Biochemist: The target is a bacterial STAS domain-containing protein: MQIVKIKQDMDAAAMASMKSEFEVLAASPKGIRLDLEKVEFIDSSGVGGIVFLFKRLRERSLDLSLINVDGQPLRLMQELRLGFLIKDIGGDLA

The starting antibody is: VH: QVQLQQSGAELMKPGASVKISCKATGYTPTISGFAWVKQRPGHGLEWIGEIFPELGKINYNEKFKGKATFTADTSSNTAYMQLSSLTSEDSAVYYCARWDIDLQAFDYWGQGTTLTVSS VL: DIQMTQTTSSLSASLGDRVTISCRASQDIFLFLNWYQQKPDGTVKLLIYYADDLQSGVPSRFSGSGSGTDYSLTISNLEQEDIATYFCQQVLMLPLTFGGGTKLEIK

This is the structural model for those sequences.
């Protein structure tokens, strides 16, 4: 399991700047856990990046998970039925 | 292999209520839920809602809130949908389907239950 | 709500043909798109999940593709048992919604 801390919000500009990093993570030999402690906002570009990574890892039988999800990112993930990716919430994602 | 067995066809009068069952058999090693889907000719498939018995969660399509009520019996792996105040618009085939969290899909479907509401 | 549109309601093809069924979402659904097969007897099966992942036990002549708002199901080398109605479904947000279906018939 490789833990990767995301250091900025996940909007179109940020995702463009992190494109190469996400491509490297998609080729990782380990499951990936994204730490969203510093992420206060995610838009559709950020969701797209998370889904890209999830699908590429799943094709290789590896897991993606998210930790320290709070605020707007947490509300968005729950609205979009992406809560199954979130770890470290006392078991209840509702 | 998982199988979903639904209760048999129902012929009902307007104003009545009906309860349709969906029993799951087979091994289910992951958290999963039961969903209900309505199919009428010319109206396609409509998702009525879902119940996750082990999580204690129910989500209704707002369109069916007040019409459909979901319950489940975890000891028998059986889900139920009650339809109330029946009208001819409730005449349809009703499916239950298993939601697989890992797939994010309905990986198994029941055989369907035909409901006919006639005056 | 996310609307799912299958503009072709009925499609006729010959055995051995390659057919493509289209599905469009009213907004980006990020590959959270499933395909189901409903046989004439009412039996429903999952074919494809996550836009292009083949469900266990489904023949490899079925494939899915697409992204964003535009998705497709392709059946190569059409066989008699492929006579069915095919539905797409978005699973990104509630309420879960299906396309109107595409009925496949053999000429």
């Amino acid at each position: 399991m490789q833990i990767v801390k995301i250091k900025q919000d996940m909007d179109a500009a940020a995702m463009a700047s992190m494109k190469s990093e996400f491509e490297v993570l998609a080729a990782s030999p380990k499951g990936i856990r994204l730490d969203l402690e510093k992420v206060e906002f995610i838009d559709s570009s950020g969701v797209g990046g998370i889904v890209f990574l999830f699908k590429r890892l799943r094709e290789r039988s590896l897991d993606l998970s998210l930790i320290n999800v709070d605020g707007q990112p947490l509300r968005l993930m729950q609205e979009l039925r992406l809560g199954f990716l979130i770890k470290d919430i006392g078991g209840d994602l509702a | 292999q998982v199988q979903l067995q639904q209760s048999g066809a129902e012929l009902m009068k307007p104003g009545a209520s009906v309860k349709i069952s969906c029993k799951a058999t087979g091994y289910t090693p992951t958290i999963s839920g039961f969903a209900w889907v309505k199919q009428r000719p010319g109206h396609g498939l409509e998702w009525i809602g879902e119940i996750f018995p082990e999580l204690g969660k129910i989500n209704y399509n707002e369109k069916f809130k007040g019409k459909a009520t979901f319950t489940a019996d975890t000891s028998s792996n059986t889900a139920y949908m009650q339809l109330s105040s029946l009208t001819s618009e409730d005449s349809a085939v009703y499916y239950c389907a298993r939601w697989d969290i890992d797939l994010q899909a309905f990986d198994y479907w029941g055989q369907g239950t035909t409901l006919t509401v006639s005056s | 709500d996310i609307q799912m549109t299958q503009t072709t309601s009925s499609l006729s093809a010959s055995l051995g043909d390659r057919v493509t069924i289209s599905c469009r979402a009213s907004q980006d659904i990020f590959l959270f798109l499933n395909w189901y097969q409903q046989k004439p007897d009412g039996t429903v099966k999952l074919l494809i999940y996550y836009a292009d992942d083949l469900q266990s036990g489904v023949p490899s002549r079925f494939s899915g593709s697409g992204s964003g708002t535009d998705y497709s199901l392709t059946i190569s080398n059409l066989e008699q048992e492929d006579i069915a109605t095919y539905f797409c479904q978005q699973v990104l947000m509630l309420p879960l919604t299906f396309g109107g279906g595409t009925k496949l018939e053999i000429k």

Structural biologist: All the structures and binding effects we discuss are computed, not measured in a laboratory.

Biochemist: Numbering sequentially along each chain, would you expect heavy E50D with light Y49P to destabilise the complex?

Structural biologist: Yes, it is likely destabilised. Heavy Glu50 in CDR-H2 forms a salt bridge with target Arg81, which the shorter aspartate loses. Light framework position 49 only grazes target Arg58 either way, but light Asp53 loses its salt bridge to target Lys55. Either mutation could be responsible.

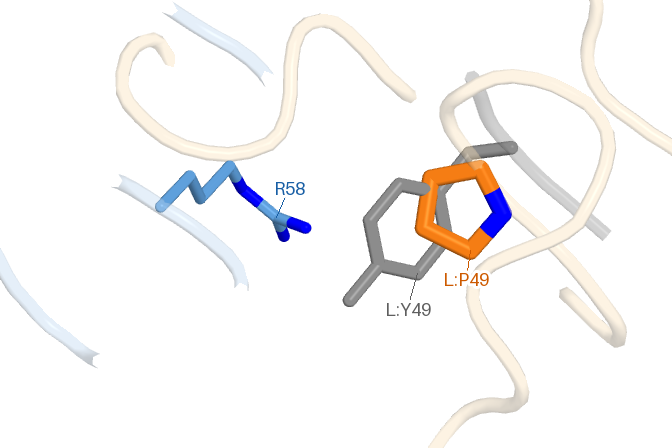
Light Y49P near target Arg58, with the old side chain gray, the new one orange and target residues blue. Here and below, any dashes link polar atoms that lie close in one sampled model; a bond that most other predictions lack is treated as absent in the text.

Biochemist: How would you classify binding with heavy Q104V and light Y50I?

Structural biologist: Decreased, in the prediction. Heavy Val104 in CDR-H3 packs against target Phe84, as glutamine does. Light Ile50 in CDR-L2 keeps the tyrosine's contacts with target Phe54 and Arg58 and adds a backbone hydrogen bond to Lys55. These contacts don't explain the decline.

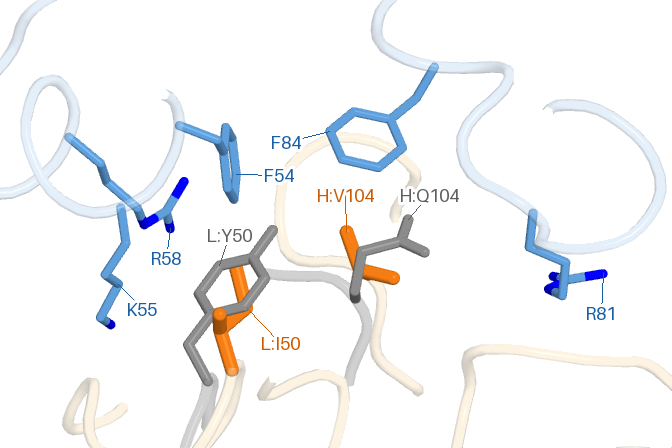
Light Y50I and heavy Q104V with target Phe54, Lys55, Arg58, Arg81 and Phe84.

Biochemist: Which binds more strongly, light D52N or the running best?

Structural biologist: The running best, as modelled. Light Asp52 in CDR-L2 forms a salt bridge with target Lys55 but lies near the like-charged Glu59. Asparagine removes that repulsion while reducing the bridge to a hydrogen bond, so the attraction seems to matter more.

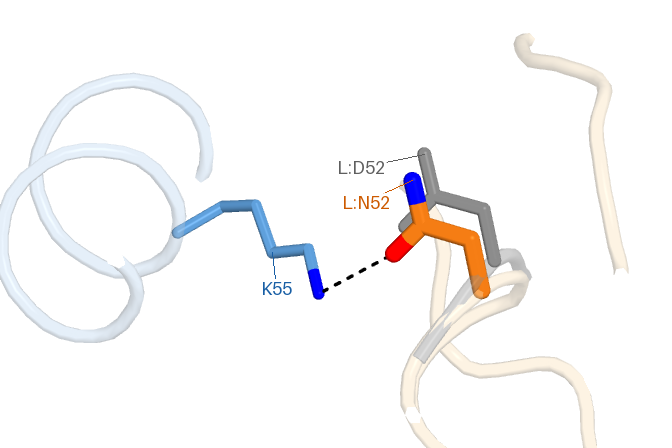
Light D52N beside target Lys55.

Biochemist: Would light L94I destabilise the complex?

Structural biologist: No, stability likely stays about the same. Leucine and isoleucine at this CDR-L3 position both rest against Arg81, in a target loop. Moving the branch point seems to matter little, and we keep leucine.

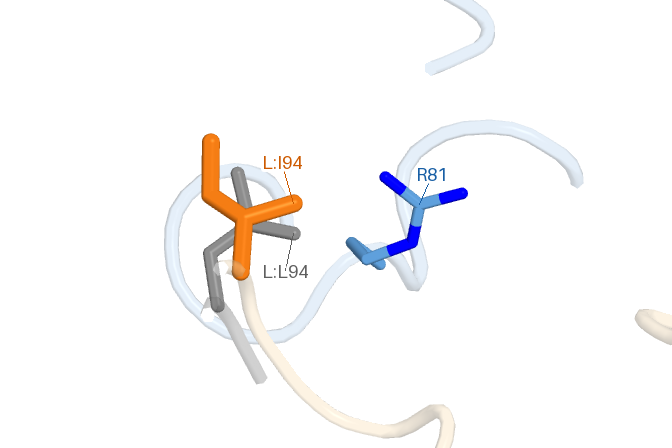
Light L94I beside target Arg81.

Biochemist: Does heavy D102W increase binding, decrease it or leave it unchanged?

Structural biologist: Predicted binding decreases sharply. Heavy Asp102 in CDR-H3 makes a backbone hydrogen bond with target Arg58, whereas the tryptophan variant cannot be placed reliably on the target. Added bulk or lost charge may be the cause.

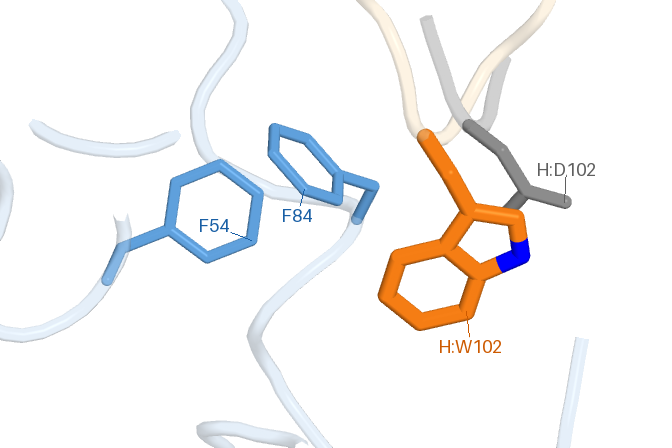
Heavy D102W with target Phe54 and Phe84.

Biochemist: How does heavy W99F rank against the running best?

Structural biologist: The running best is predicted to bind more strongly. Either ring in CDR-H3 only brushes target Arg81, and light Leu31 even gains contact with target Val51. The contacts offer no explanation, though tryptophan may support the surrounding loops.

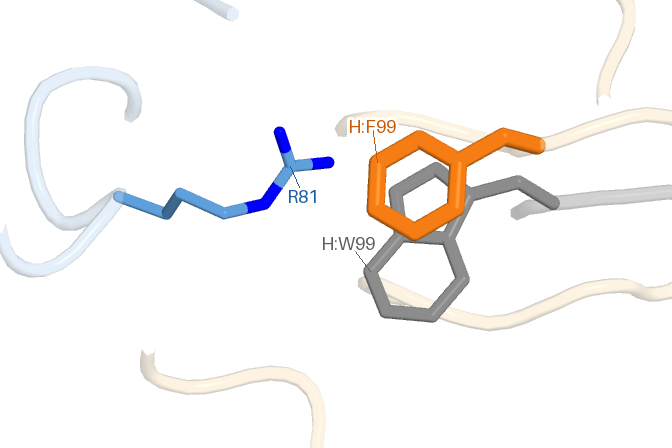
Heavy W99F near target Arg81.

Biochemist: Would you expect light L92Q with light L94D to destabilise the complex?

Structural biologist: Yes, it is likely much less stable. These CDR-L3 leucines pack against target Leu80 and Arg81, respectively, and with both made polar no dependable binding arrangement emerges. Lost hydrophobic contact is plausible, but I cannot separate the mutations.

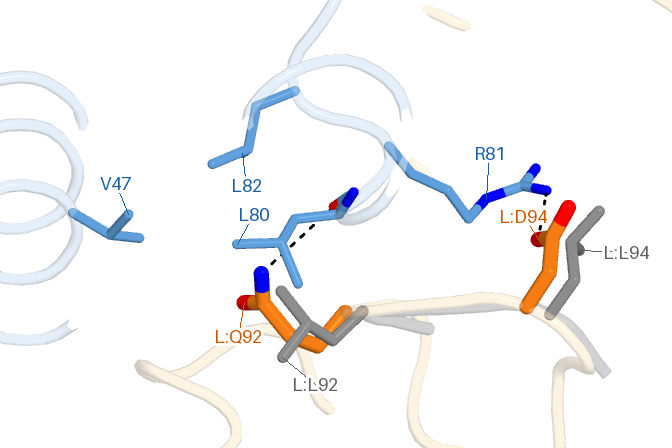
Light L92Q and L94D with target Val47, Leu80, Arg81 and Leu82.

Biochemist: How would you classify the effect of light L94W?

Structural biologist: As a predicted decrease in binding. Tryptophan keeps leucine's contact with target Arg81 and reaches target Ala94, while light Val91 gains a backbone hydrogen bond to Arg81. Those gains don't account for the result; perhaps the double ring fits awkwardly.

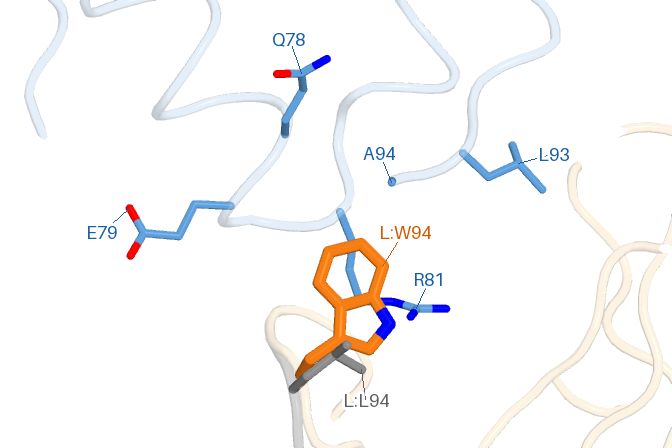
Light L94W with target Gln78, Glu79, Arg81, Leu93 and Ala94.

Biochemist: Which is stronger, light L96V or the running best?

Structural biologist: The running best is expected to bind more strongly. Light Leu96 in CDR-L3 lies against target Arg81, which the shorter valine hardly reaches. Heavy Ile101 picks up contact with target Leu93, apparently too little to compensate.

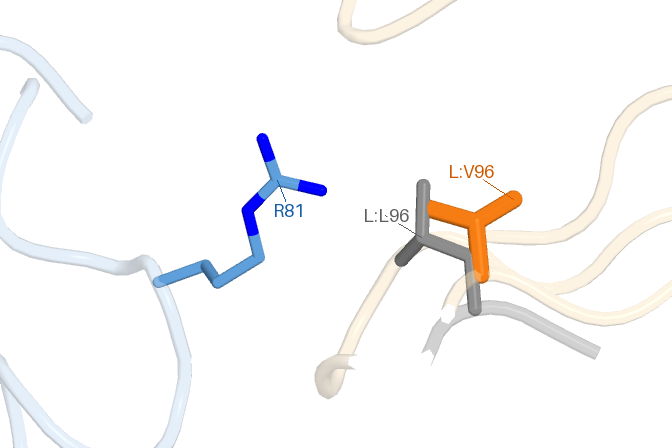
Light L96V near target Arg81.

Biochemist: Would light L92F destabilise the complex?

Structural biologist: Yes, the predicted loss is large. Light Leu92 packs against target Leu80, but with phenylalanine the antibody has no convincing placement. Both side chains are hydrophobic, which suggests that size and shape matter here.

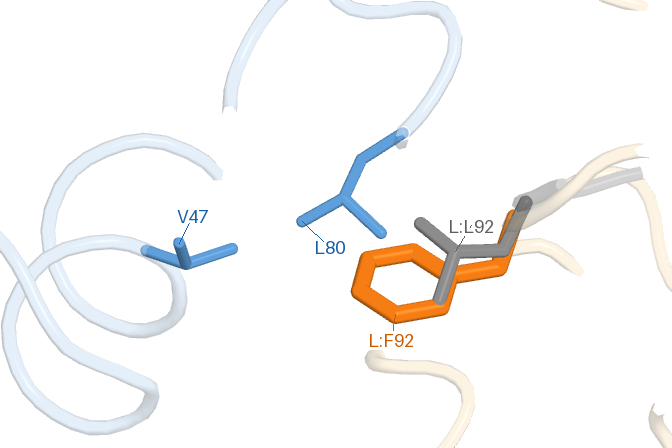
Light L92F with target Val47 and Leu80.

Biochemist: Is binding increased, decreased or unchanged by heavy D102E with light F32V?

Structural biologist: Greatly decreased, by prediction. Heavy Asp102 has its backbone hydrogen bond with target Arg58, and light Phe32 in CDR-L1 covers target Val51 and Leu82. The variant's position on the target is uncertain. Either the longer acid or the loss of the ring could be to blame.

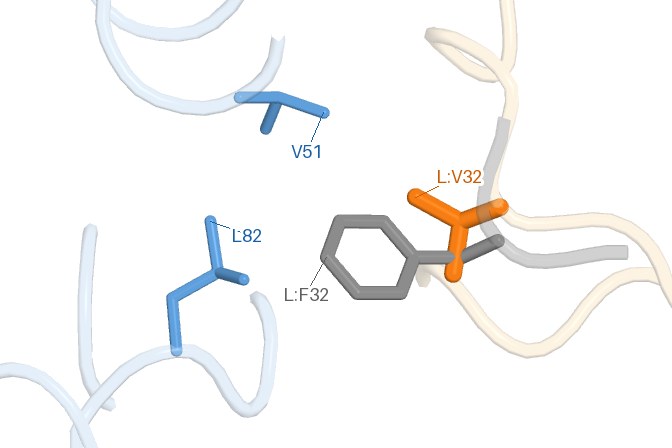
Light F32V with target Val51 and Leu82.

Biochemist: Where does light Y50K with light L92D rank against the running best?

Structural biologist: Far below it in predicted binding. Light Tyr50 lies against target Phe54 and Arg58, and light Leu92 against target Leu80. No reliable complex emerges after the change. Lysine near arginine and aspartate against leucine both look unfavorable, though neither is isolated.

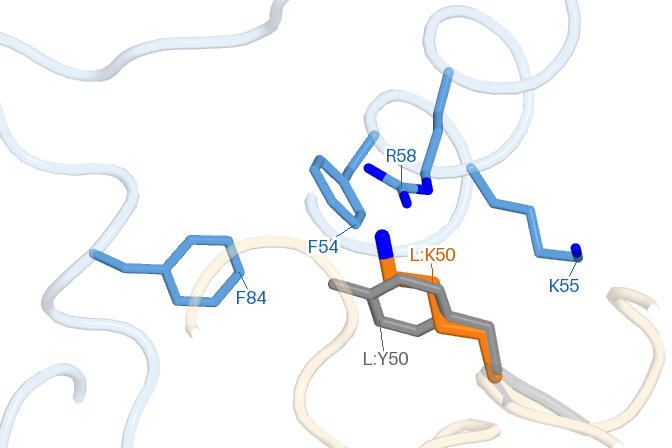
Light Y50K, with the variant laid onto the earlier design's pose, beside target Phe54, Lys55, Arg58 and Phe84.

Biochemist: Would you expect light Y50I alone to destabilise the complex?

Structural biologist: No, the complex is likely stabilised, and this becomes the running best. Isoleucine keeps the tyrosine's contacts with target Phe54 and Arg58, and adds both packing and a backbone hydrogen bond with Lys55. A compact hydrophobic side chain may sit better against this helix. That also points to heavy Q104V as the liability in the earlier pairing.

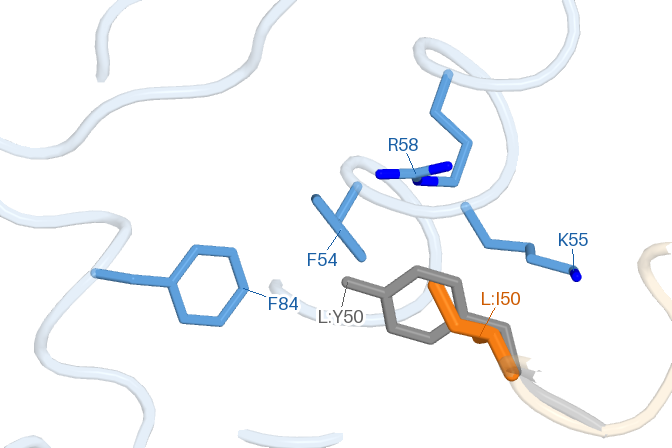
Light Y50I with target Phe54, Lys55, Arg58 and Phe84.

Biochemist: With light Ile50 carried forward, how would you classify light F30G with light L92P?

Structural biologist: Predicted binding is greatly decreased. Light Phe30 in CDR-L1 spans target Ser44, Val47, Gly48 and Val51, while glycine only skims Ser44. Light Leu92 packs on target Leu80 and shares a backbone hydrogen bond with Arg81; proline loses both and just grazes Leu76 and Glu79.

The antibody also shifts. Heavy Asp102 loses target Arg58, and heavy Gln104 leaves target Phe84 to hydrogen-bond with the Leu80 backbone. Light Phe32 trades target Leu82 for Val47 and Leu80. Either mutation could drive this rearrangement.

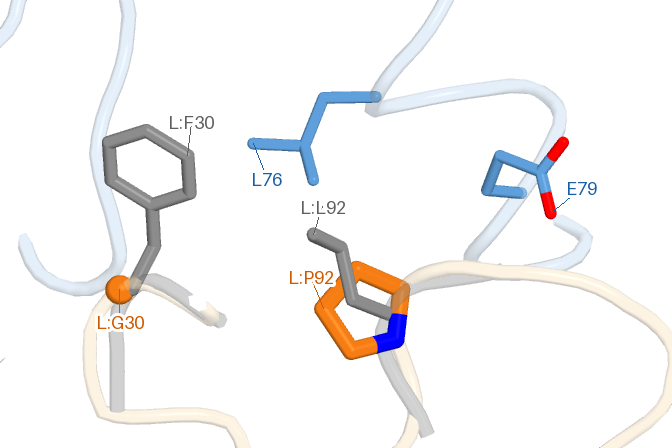
Light F30G and L92P, with the old binder laid onto the new pose, near target Leu76 and Glu79.

Biochemist: Which binds more strongly, light M93Q or the running best?

Structural biologist: The running best, by a wide predicted margin. Light Met93 in CDR-L3 packs against target Leu80, whereas glutamine makes only glancing contact with Glu79, Leu80 and Arg81. The side chains are similar in length, so methionine's hydrophobicity is probably what counts.

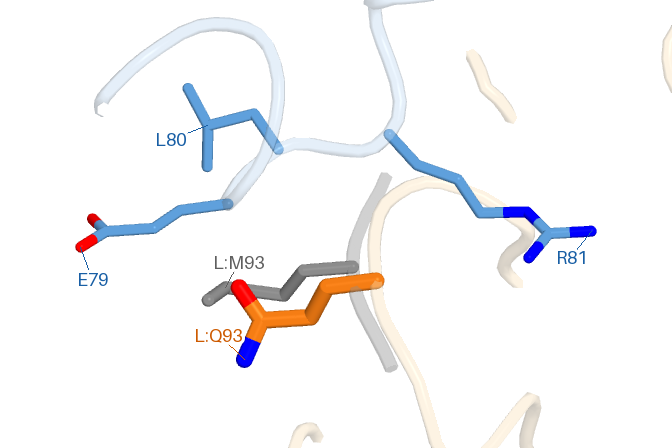
Light M93Q with target Glu79, Leu80 and Arg81.

Biochemist: Would light L94P destabilise the complex?

Structural biologist: No, stability is likely about the same. Proline packs against target Arg81 as leucine does, and heavy Ile101 gains contact with target Leu93. The loop seems to tolerate the constraint, but the running best stays as it is.

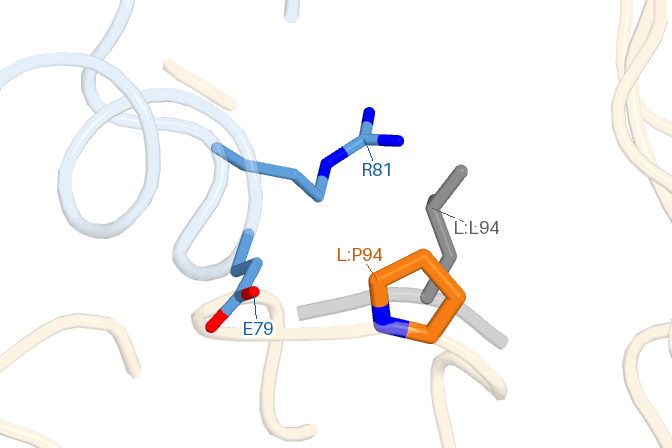
Light L94P with target Glu79 and Arg81.

Biochemist: Is binding increased, decreased or unchanged by light Y49E with light L94Y?

Structural biologist: Greatly increased, in the prediction, and both are carried forward. Light Tyr49 hardly touches target Arg58, but glutamate forms a salt bridge with it. Light Tyr94 retains leucine's packing on target Arg81 and adds a hydrogen bond. Light Val91 gains a backbone hydrogen bond to Arg81 too, while heavy Glu50 loses its salt bridge there.

Both arginines thus acquire new polar partners, which plausibly explains the gain, though I cannot divide the credit. The Val91 bond seems insufficient by itself, since it also appears with L94W.

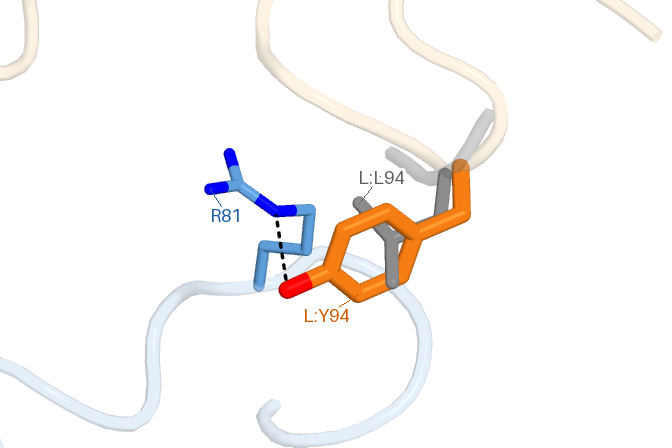
Light L94Y beside target Arg81.

Biochemist: Which design is best overall?

Structural biologist: The one with light Y49E, Y50I and L94Y, which is predicted to bind far better than the start, with a confidently modelled interface: VH: QVQLQQSGAELMKPGASVKISCKATGYTPTISGFAWVKQRPGHGLEWIGEIFPELGKINYNEKFKGKATFTADTSSNTAYMQLSSLTSEDSAVYYCARWDIDLQAFDYWGQGTTLTVSS VL: DIQMTQTTSSLSASLGDRVTISCRASQDIFLFLNWYQQKPDGTVKLLIEIADDLQSGVPSRFSGSGSGTDYSLTISNLEQEDIATYFCQQVLMYPLTFGGGTKLEIK

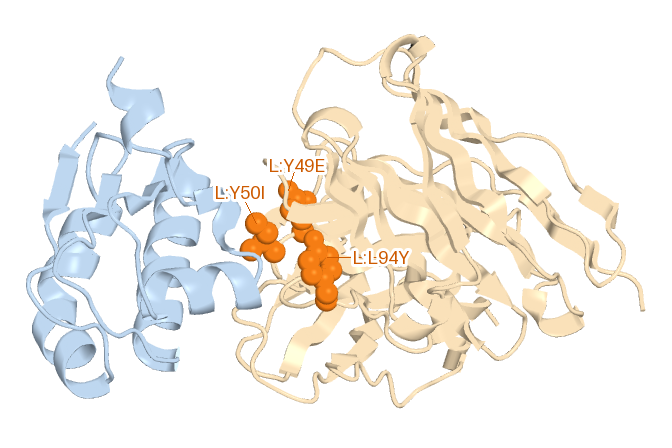
The whole final complex, with the target pale blue, the binder pale orange and side chains that differ from the start as orange spheres.

Biochemist: So what does this target want from a binder?

Structural biologist: The predictions favor hydrophobic packing on its helices, bordered by acidic partners for its basic residues. Light Phe30 and Phe32 cover the patch around target Val51, light Leu92 and Met93 meet target Leu80, and heavy Ile101 and Gln104 lie against target Phe84. At target Phe54, Lys55 and Arg58, the favored arrangement is a compact light Ile50 flanked by acids at light 49, 52 and 53, with heavy Asp102 nearby. Target Arg81 is well served by light Leu96 and by light Tyr94, which both packs and hydrogen-bonds, although position 94 also tolerates leucine, isoleucine and proline.

The predictions argue against neutralising light Asp52, shortening light Leu96, making light Met93 polar, or putting bulky rings at light 92 or heavy 102. They also disfavor tryptophan at light 94, phenylalanine at heavy 99 and probably valine at heavy 104. Shrinking light Phe30 or Phe32 looks risky too, though that evidence comes only from paired mutations.